The starting design was a 118-residue nanobody that sat against a mostly helical face of a helicase HerA barrel domain-containing protein from Chloroflexota.

Target sequence: MEPIFIGRVTRCSTRGFVGALRAPEPELPIFGGFCKAKAQQGKSHVIGAIYNISIEDDEFTRQMAATERPIEEELVDQQFLRQIPVEYGVLSIGYRANDQFIYALPPQPPLALAPIQVMTSEEIIDFTRQLNFIPLILSADNLPADDLLAACLKNAASIRKGPEQTSFLLEAGRYCARLLSDDLNRLENVLRNLQPEGMRRA

Starting nanobody: QVQLQESGGGLVQAGGSLRLSCTTSGFGVSEGHLSWFRQAPGEEREFVGRIDGDDGETRYADSVKGRFTISRDNAKNTFYLQMNSLKTEDTAVYYCAAYHFQRHAIYWGQGTQVTVSS

Predicted complex (target, then binder):
């Protein structure tokens, strides 16, 4: 599968970084999506979870939206020609070095302007074969950690098929239950969004 | 229907021992993580300990380590909290709780009173 880029790093730290792009692009960042950016002069990749996607408006968009009788073809033309700024946060949840995943904060952040790539399904499955990224999400401050974790787990599950998907969700739920043994409210928040459609609580 | 029922609460003197039981129905004890919580009047519910239904691994709150032990009996669909060297600050309503692996759901018992007198 060809690499998919979703922008470039604008601000960076070992805990996470900010990405930016202009829509429309072939792909937009998705809350709970997995991405990577090179670090350490290309010797490693920081692995991240995407959160806090902001789409900027502008004066032209407000003026066109307020137009009482817009011309449909003119609106479509302007949408294709305009590029709307999109910013998003990325939480560091591990890194890859020497063809191995390490589930810890990276030694160095990606540099500004480093390209940010969406991880492929194969890369996500490989990274989430171990669940040690979960504590890095649950311990994060100033973001909706429980919702982000649930979204990441749903994303990782959705690219798996049949029994592998069921097994992944079972193991993820068990892992979260061990970590959150003393905070069942957080456990319920994370797990409520993992339930298959139509499943109900007894 | 999943149900959890505590039993074995009561009055005990400080330094004494008490064993609580939690019987499950509609839910096998090997199918989830099984936990004990307690709540003293005017306080928030606090974690006491957990036993993993699949492998028997346990975890305890610091305030009860070395004094309390959790165990299970798969044949009786029951898990236990053995409380030794009881202190007056252990006085609370004790609740069992279970996380079901496949249902991704949490179930609570109704609670049983434990009172430790000096």
């Amino acid at each position: 599968m060809e690499p998919i880029f979703i922008g470039r790093v604008t601000r960076c730290s070992t805990r996470g970084f900010v990405g930016a792009l202009r829509a429309p692009e072939p792909e937009l960042p998705i809350f709970g999506g997995f991405c990577k950016a090179k670090a350490q002069q290309g010797k490693s990749h920081v692995i991240g979870a995407i959160y806090n996607i902001s789409i900027e408006d502008d004066e032209f968009t407000r003026q066109m939206a307020a137009t009482e009788r817009p011309i449909e073809e003119e609106l479509v033309d302007q949408q294709f020609l305009r590029q709307i700024p999109v910013e998003y946060g990325v939480l560091s949840i591990g890194y890859r070095a020497n063809d191995q995943f390490i589930y810890a904060l990276p030694p160095q952040p990606p540099l500004a302007l480093a390209p940010i790539q969406v991880m492929t399904s194969e890369e996500i499955i490989d990274f989430t074969r171990q669940l040690n990224f979960i504590p890095l999400i649950l311990s994060a401050d100033n973001l909706p950690a429980d919702d982000l974790l649930a979204a990441c787990l749903k994303n990782a599950a959705s690219i798996r098929k049949g029994p592998e998907q069921t097994s992944f969700l079972l193991e993820a739920g068990r892992y979260c239950a061990r970590l959150l043994s003393d905070d069942l409210n957080r456990l319920e928040n994370v797990l409520r969004n993992l339930q298959p459609e139509g499943m109900r609580r007894a | 229907q999943v149900q959890l029922q505590e039993s074995g609460g009561g009055l005990v003197q400080a330094g004494g021992s008490l064993r609580l039981s939690c019987t499950t129905s509609g839910f096998g004890v090997s199918e989830g993580h099984l936990s004990w919580f307690r709540q003293a009047p005017g306080e928030e519910r606090e974690f006491v300990g957990r036993i993993d239904g699949d492998d028997g691994e346990t975890r305890y709150a610091d305030s009860v380590k070395g004094r309390f032990t959790i165990s299970r009996d798969n044949a009786k669909n029951t898990f236990y909290l053995q409380m030794n060297s009881l202190k007056t600050e252990d006085t609370a309503v004790y609740y069992c709780a279970a996380y079901h692996f496949q249902r991704h759901a949490i179930y609570w018992g109704q609670g049983t009173q434990v009172t430790v007198s000096s």

Acidic residues of the binder's CDR2 paired with target Arg174 and Arg178, while CDR3 covered a leucine-rich surface and framework aromatics lay against target Ser181, Asp182 and Leu184. Residues are numbered sequentially along each chain, not by an antibody scheme. All structures and changes in binding were computed, and none was checked by experiment. Each trial modified the best design so far, termed the template.

In trial 1, the Q102K variant was predicted to be far better able to bind the target, and it became the template. The CDR3 glutamine had only grazed target Leu170 and Met199, and the lysine merely brushed Leu170. Elsewhere, binder Asp52 gained a salt bridge to target Arg174, while binder His33 and Arg50 lost their packing against Arg174 and Arg178, respectively. The new bridge may have helped, but the lysine's own contacts did not explain the gain.

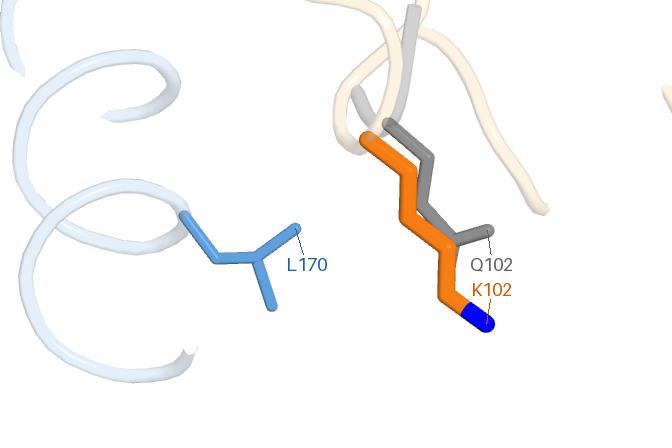
The Q102K edit, with the old side chain in gray, the new one in orange and target Leu170 in blue. Here and below, any dashes link polar atoms that lie close in one sampled model; a bond that most other predictions lack is treated as absent in the text.

In trial 2, which combined D55Y and Y99H, predicted binding was far weaker than in the template. Asp55 in CDR2 had formed salt bridges with target Arg174 and Arg178, and Tyr99 in CDR3 had rested on target Gly173, Ala177, Leu187 and Leu191. The variant could not be placed reliably. Losing the acid, the large aromatic ring or both could have been responsible.

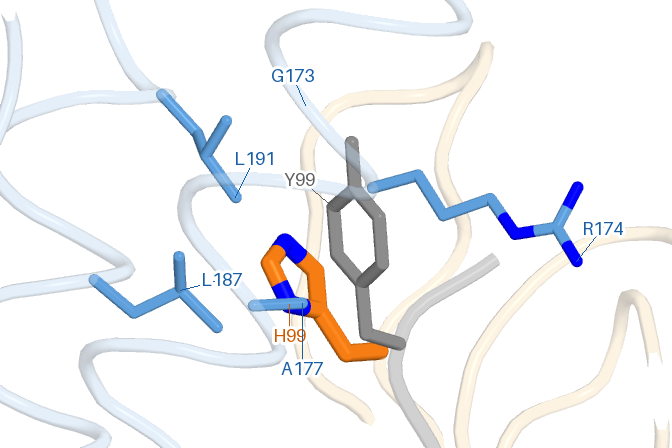
Y99H laid onto the earlier design's pose, beside target Gly173, Ala177, Leu187 and Leu191.

Trial 3 modeled H33E with E57D, a pair that appeared to enhance binding and was carried forward. In CDR1, His33 had lain against target Ala177 and Arg178, whereas Glu33 retained the Ala177 contact. In CDR2, the shorter Asp57 scarcely reached Arg178, with which Glu57 had formed a salt bridge. Extra negative charge near the target's arginines may have been favorable, but the contacts showed no clear gain and neither edit was tested alone.

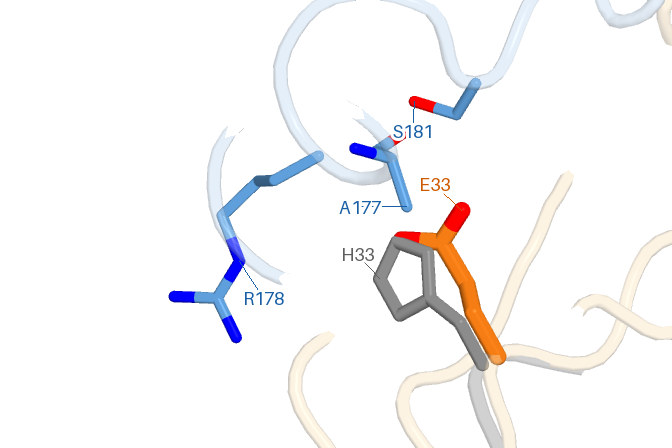
H33E, shown with target Ala177, Arg178 and Ser181.

When Y99T was introduced in trial 4, computed binding was greatly weakened. The tyrosine had spanned target Gly173, Ala177, Leu187 and Leu191, but threonine reached only Leu187. Binder His104 picked up contact with Leu191, and binder Arg50 lost its hydrogen bond to target Ser181. Glycine and alanine leave room on a helix surface, and threonine was probably too small to fill it.

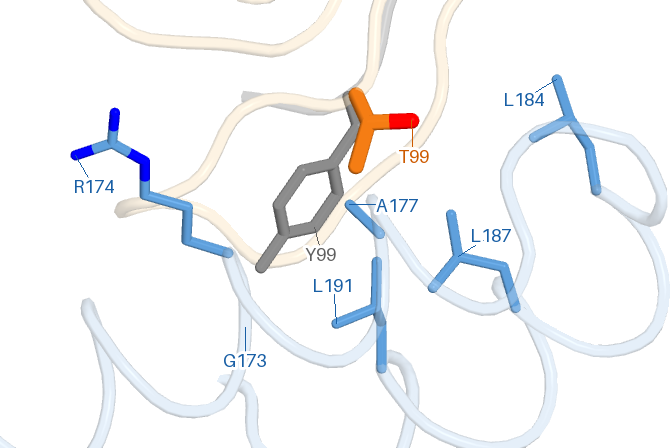
Y99T among target Gly173, Ala177, Leu184, Leu187 and Leu191.

According to the model, R50W in trial 5 probably lowered affinity by a wide margin. Arg50 in CDR2 had hydrogen-bonded to target Ser181 while lying near the like charge of target Arg178. Tryptophan packed against both, and binder Asp57 gained a salt bridge to Arg178. These additions apparently did not offset the loss of the arginine's charge or hydrogen bond, or the cost of fitting a rigid ring.

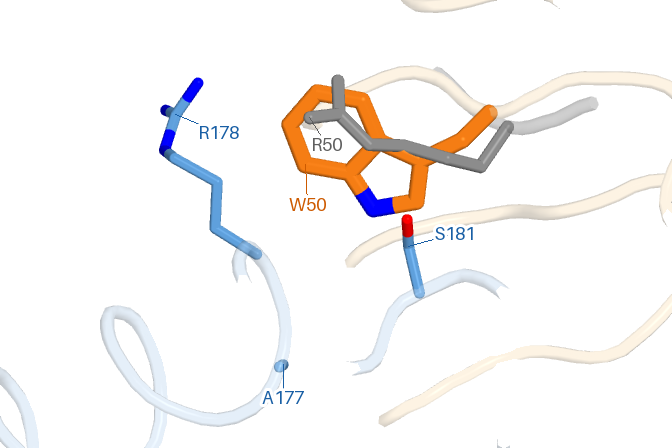
R50W next to target Ala177, Arg178 and Ser181.

With H104K in trial 6, predicted binding came out much weaker than for the template. His104 in CDR3 had leaned on target Leu169 and Gln195, with a backbone hydrogen bond to the latter. No dependable pose emerged for the variant, although a charged amine would plausibly be a poor match for this largely nonpolar patch.

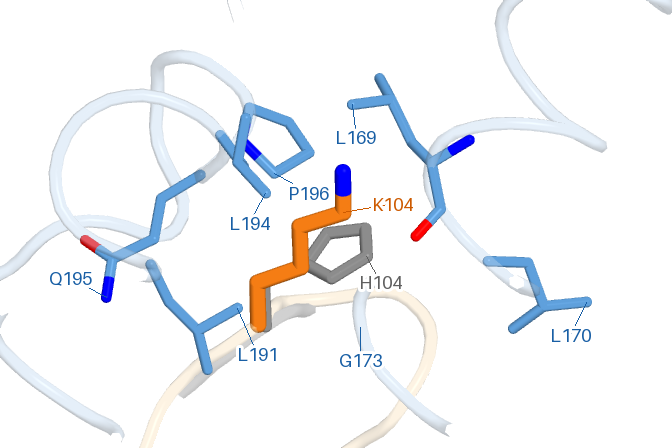
H104K superimposed on the earlier design's pose, near target Leu169, Leu170, Leu191 and Gln195.

The F101N variant of trial 7 was expected to leave the nanobody far less able to bind. The CDR3 phenylalanine had covered target Leu170 and Arg174, and the variant's position on the target was uncertain. An aromatic ring can lie along both a leucine and an arginine, a role that the small, polar asparagine probably could not fill.

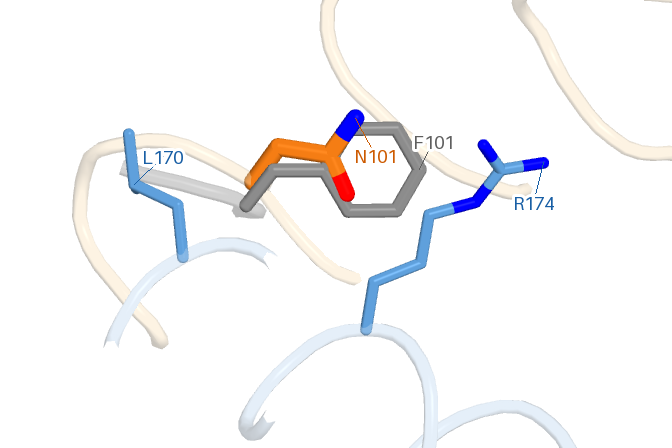
F101N, shown with target Leu170 and Arg174.

In the H104M variant of trial 8, modeled binding was stronger than in the template, and the edit was retained. Methionine preserved the histidine's contacts with target Leu169 and Gln195, including the backbone hydrogen bond, and extended to target Leu170 and Met199. Its flexible, nonpolar chain seemed to suit this patch well enough to outweigh losses elsewhere: the packing of binder Glu33 on target Ala177, the hydrogen bond from binder Arg50 to target Ser181, and the salt bridge from binder Asp55 to target Arg174.

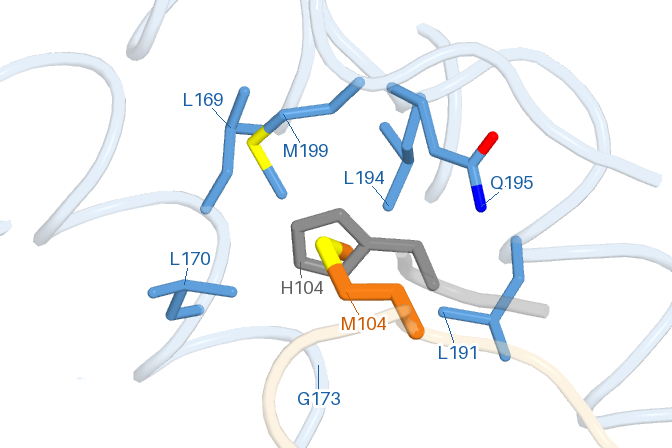
H104M among target Leu169, Leu170, Gln195 and Met199.

Trial 9 modeled K102F, which appeared to leave binding essentially unaffected, so the template kept its lysine. Both side chains only skimmed target Leu170 and Met199, although binder Arg50 regained packing against target Arg178. Tolerance of an uncharged ring suggested that positive charge was not essential at position 102.

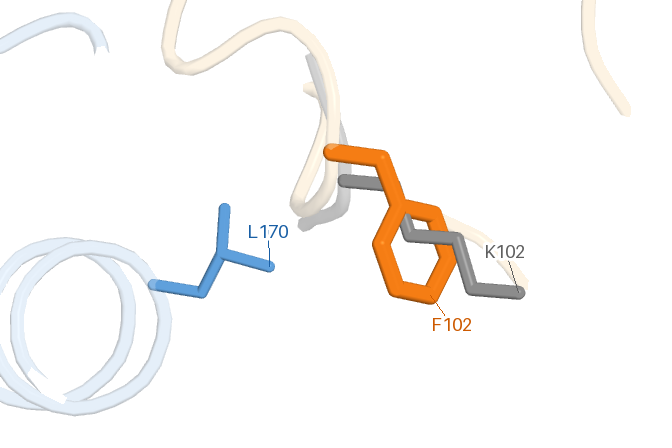
K102F beside target Leu170.

When E33L was introduced in trial 10, predicted binding was little changed, and the edit was not kept. Glu33 had made only glancing contact with target Ala177, Arg178 and Ser181, whereas leucine settled against Ala177 and Arg178. Binder Arg50 and Asp55 also recovered their bonds to target Ser181 and Arg174, respectively. These gains may have been balanced by the loss of a negative charge near the target's arginines.

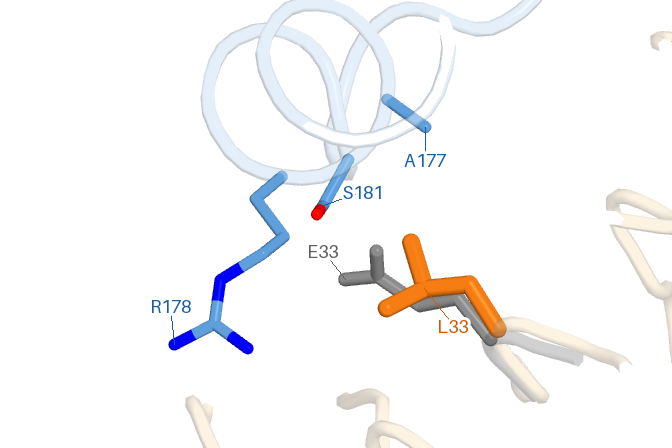
E33L, shown with target Ala177, Arg178 and Ser181.

Per the model, M104V in trial 11 probably lowered affinity. Valine kept the backbone hydrogen bond to target Gln195 but packed only against target Leu191, giving up methionine's reach across Leu169, Leu170, Gln195 and Met199. A new salt bridge from binder Glu33 to target Arg178 and a hydrogen bond from binder Tyr99 to the backbone of target Gly173 did not compensate. Length thus seemed to matter here as well as nonpolar character.

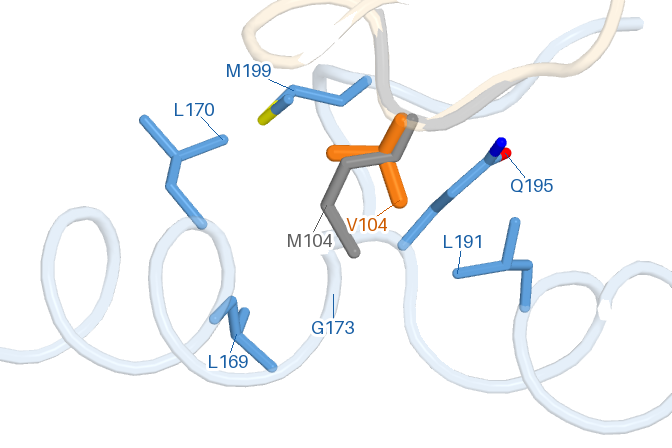
M104V among target Leu169, Leu170, Leu191, Gln195 and Met199.

With D55Y and I106D together in trial 12, computed binding came out far weaker than for the template. Binder Asp55 had paired with target Arg178, and Ile106 in CDR3 had nestled against target Leu184, Leu187 and Glu188. The variant gave no trustworthy pose. An aspartate among leucines and beside a glutamate was likely to be unfavorable, but its effect could not be separated from that of D55Y.

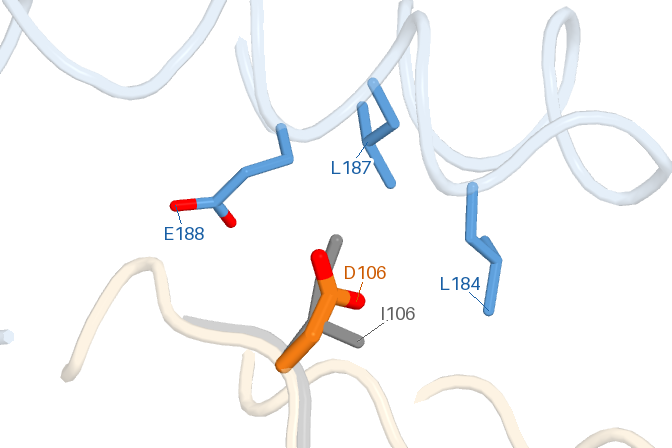
I106D laid onto the earlier design's pose, beside target Leu184, Leu187 and Glu188.

In trial 13, E33L with F101Y was predicted to leave the nanobody about as able to bind as the template, which stayed in place. Leucine again closed in on target Ala177 and Arg178, and Tyr101 lay against target Arg174 as the phenylalanine had. Because E33L alone had been neutral, the added hydroxyl appeared to be tolerated.

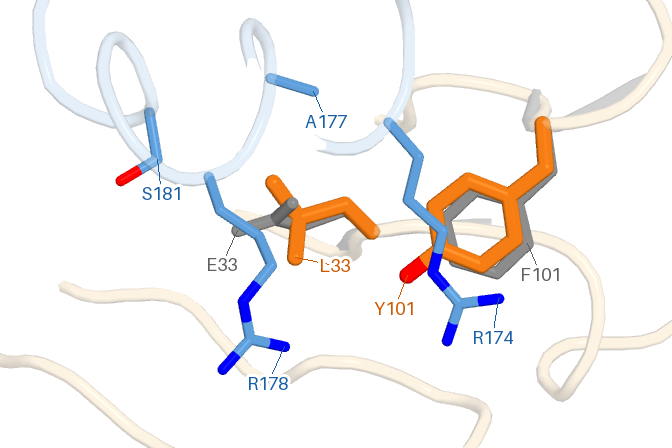
E33L and F101Y with target Arg174, Ala177, Arg178 and Ser181.

In the Y99N variant of trial 14, modeled binding was much weaker than in the template. Without the ring that had bridged target Gly173, Ala177, Leu187 and Leu191, the binder could not be positioned with confidence. Like threonine, asparagine probably offered too little nonpolar surface for this site.

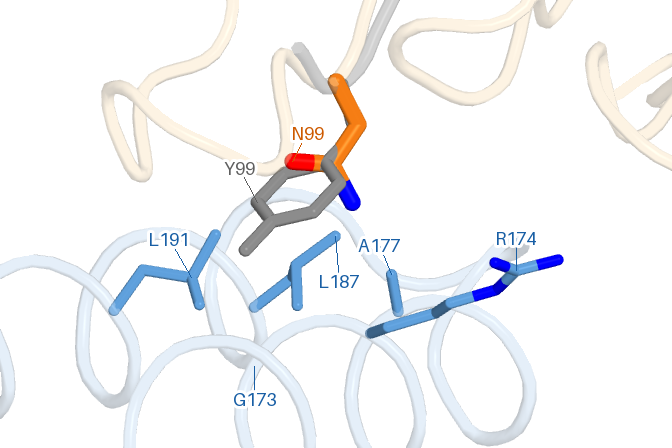
Y99N, shown with target Gly173, Ala177, Leu187 and Leu191.

Trial 15 modeled R50D, which appeared to impair binding severely. The template's Arg50 had rested on target Ser181, close to target Arg178. Aspartate removed that like-charge pairing and hydrogen-bonded to Ser181, so the direct contacts did not account for the loss. One possibility was that the arginine helped balance the binder's own acidic CDR2.

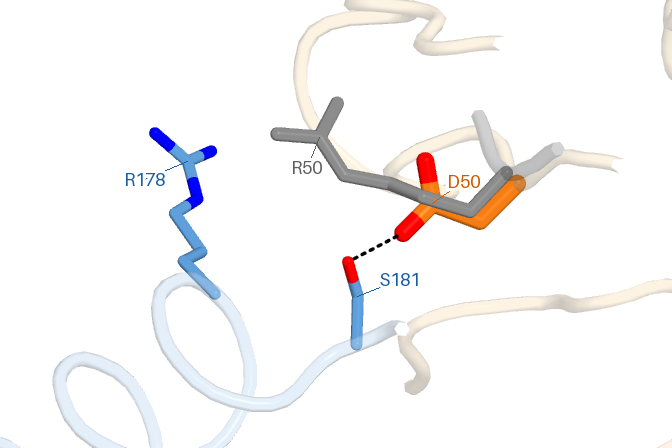
R50D beside target Arg178 and Ser181.

When R50E was introduced in trial 16, predicted binding was also sharply weakened. Glutamate likewise exchanged the arginine's packing on target Ser181 for a hydrogen bond, and despite being longer than aspartate it formed no salt bridge with target Arg178. Tryptophan and both acids all removed a positive charge, which may have been their shared liability.

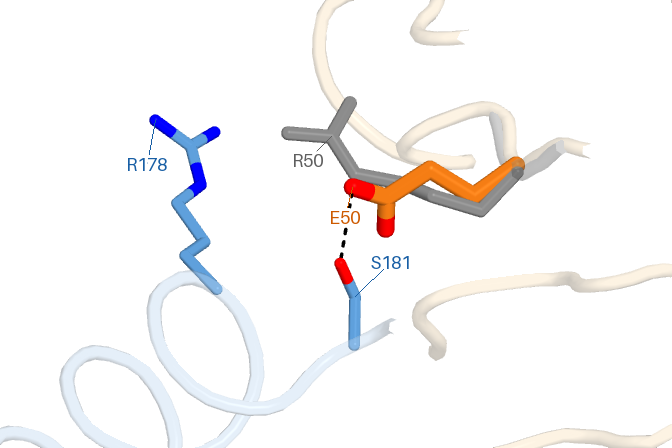
R50E beside target Arg178 and Ser181.

The best design overall was that of trial 8, carrying H33E, E57D, Q102K and H104M. It was predicted to bind far better than the starting design, through a confidently modeled interface.

Final sequence: QVQLQESGGGLVQAGGSLRLSCTTSGFGVSEGELSWFRQAPGEEREFVGRIDGDDGDTRYADSVKGRFTISRDNAKNTFYLQMNSLKTEDTAVYYCAAYHFKRMAIYWGQGTQVTVSS

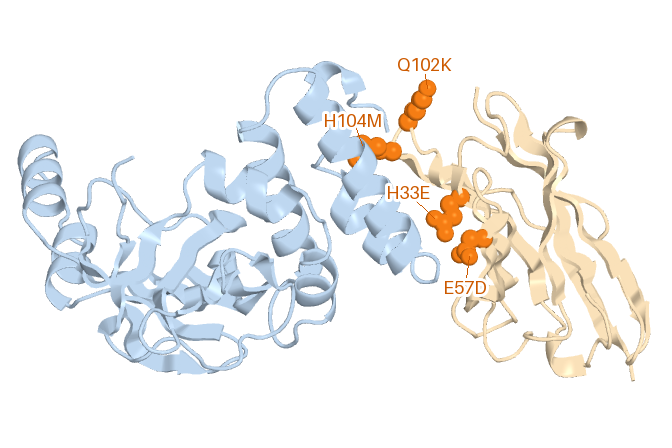
The whole final complex, with the target in pale blue, the binder in pale orange and the side chains that differ from the start as orange spheres.

Taken together, the predictions favored a binder that covered the target's nonpolar helical surface with substantial CDR3 side chains: tyrosine at 99, phenylalanine or tyrosine at 101, a long, uncharged methionine at 104 and isoleucine at 106. Framework Phe37, Phe47 and Trp108 extended this cover over target Ser181, Asp182 and Leu184. Alongside, binder aspartates at 52, 54, 55 and 57 engaged the patch formed by target Arg174 and Arg178, and binder Arg59 paired with target Asp182. Arginine was preferred at 50 despite its like-charged neighbor. Lysine did much better than glutamine at 102 and about as well as phenylalanine, while position 33 accepted glutamate or leucine. The predictions disfavored small polar residues at 99 or 101, lysine or valine at 104, and tryptophan or an acid at 50. D55Y, Y99H and I106D also looked best avoided, although they were assessed only in pairs.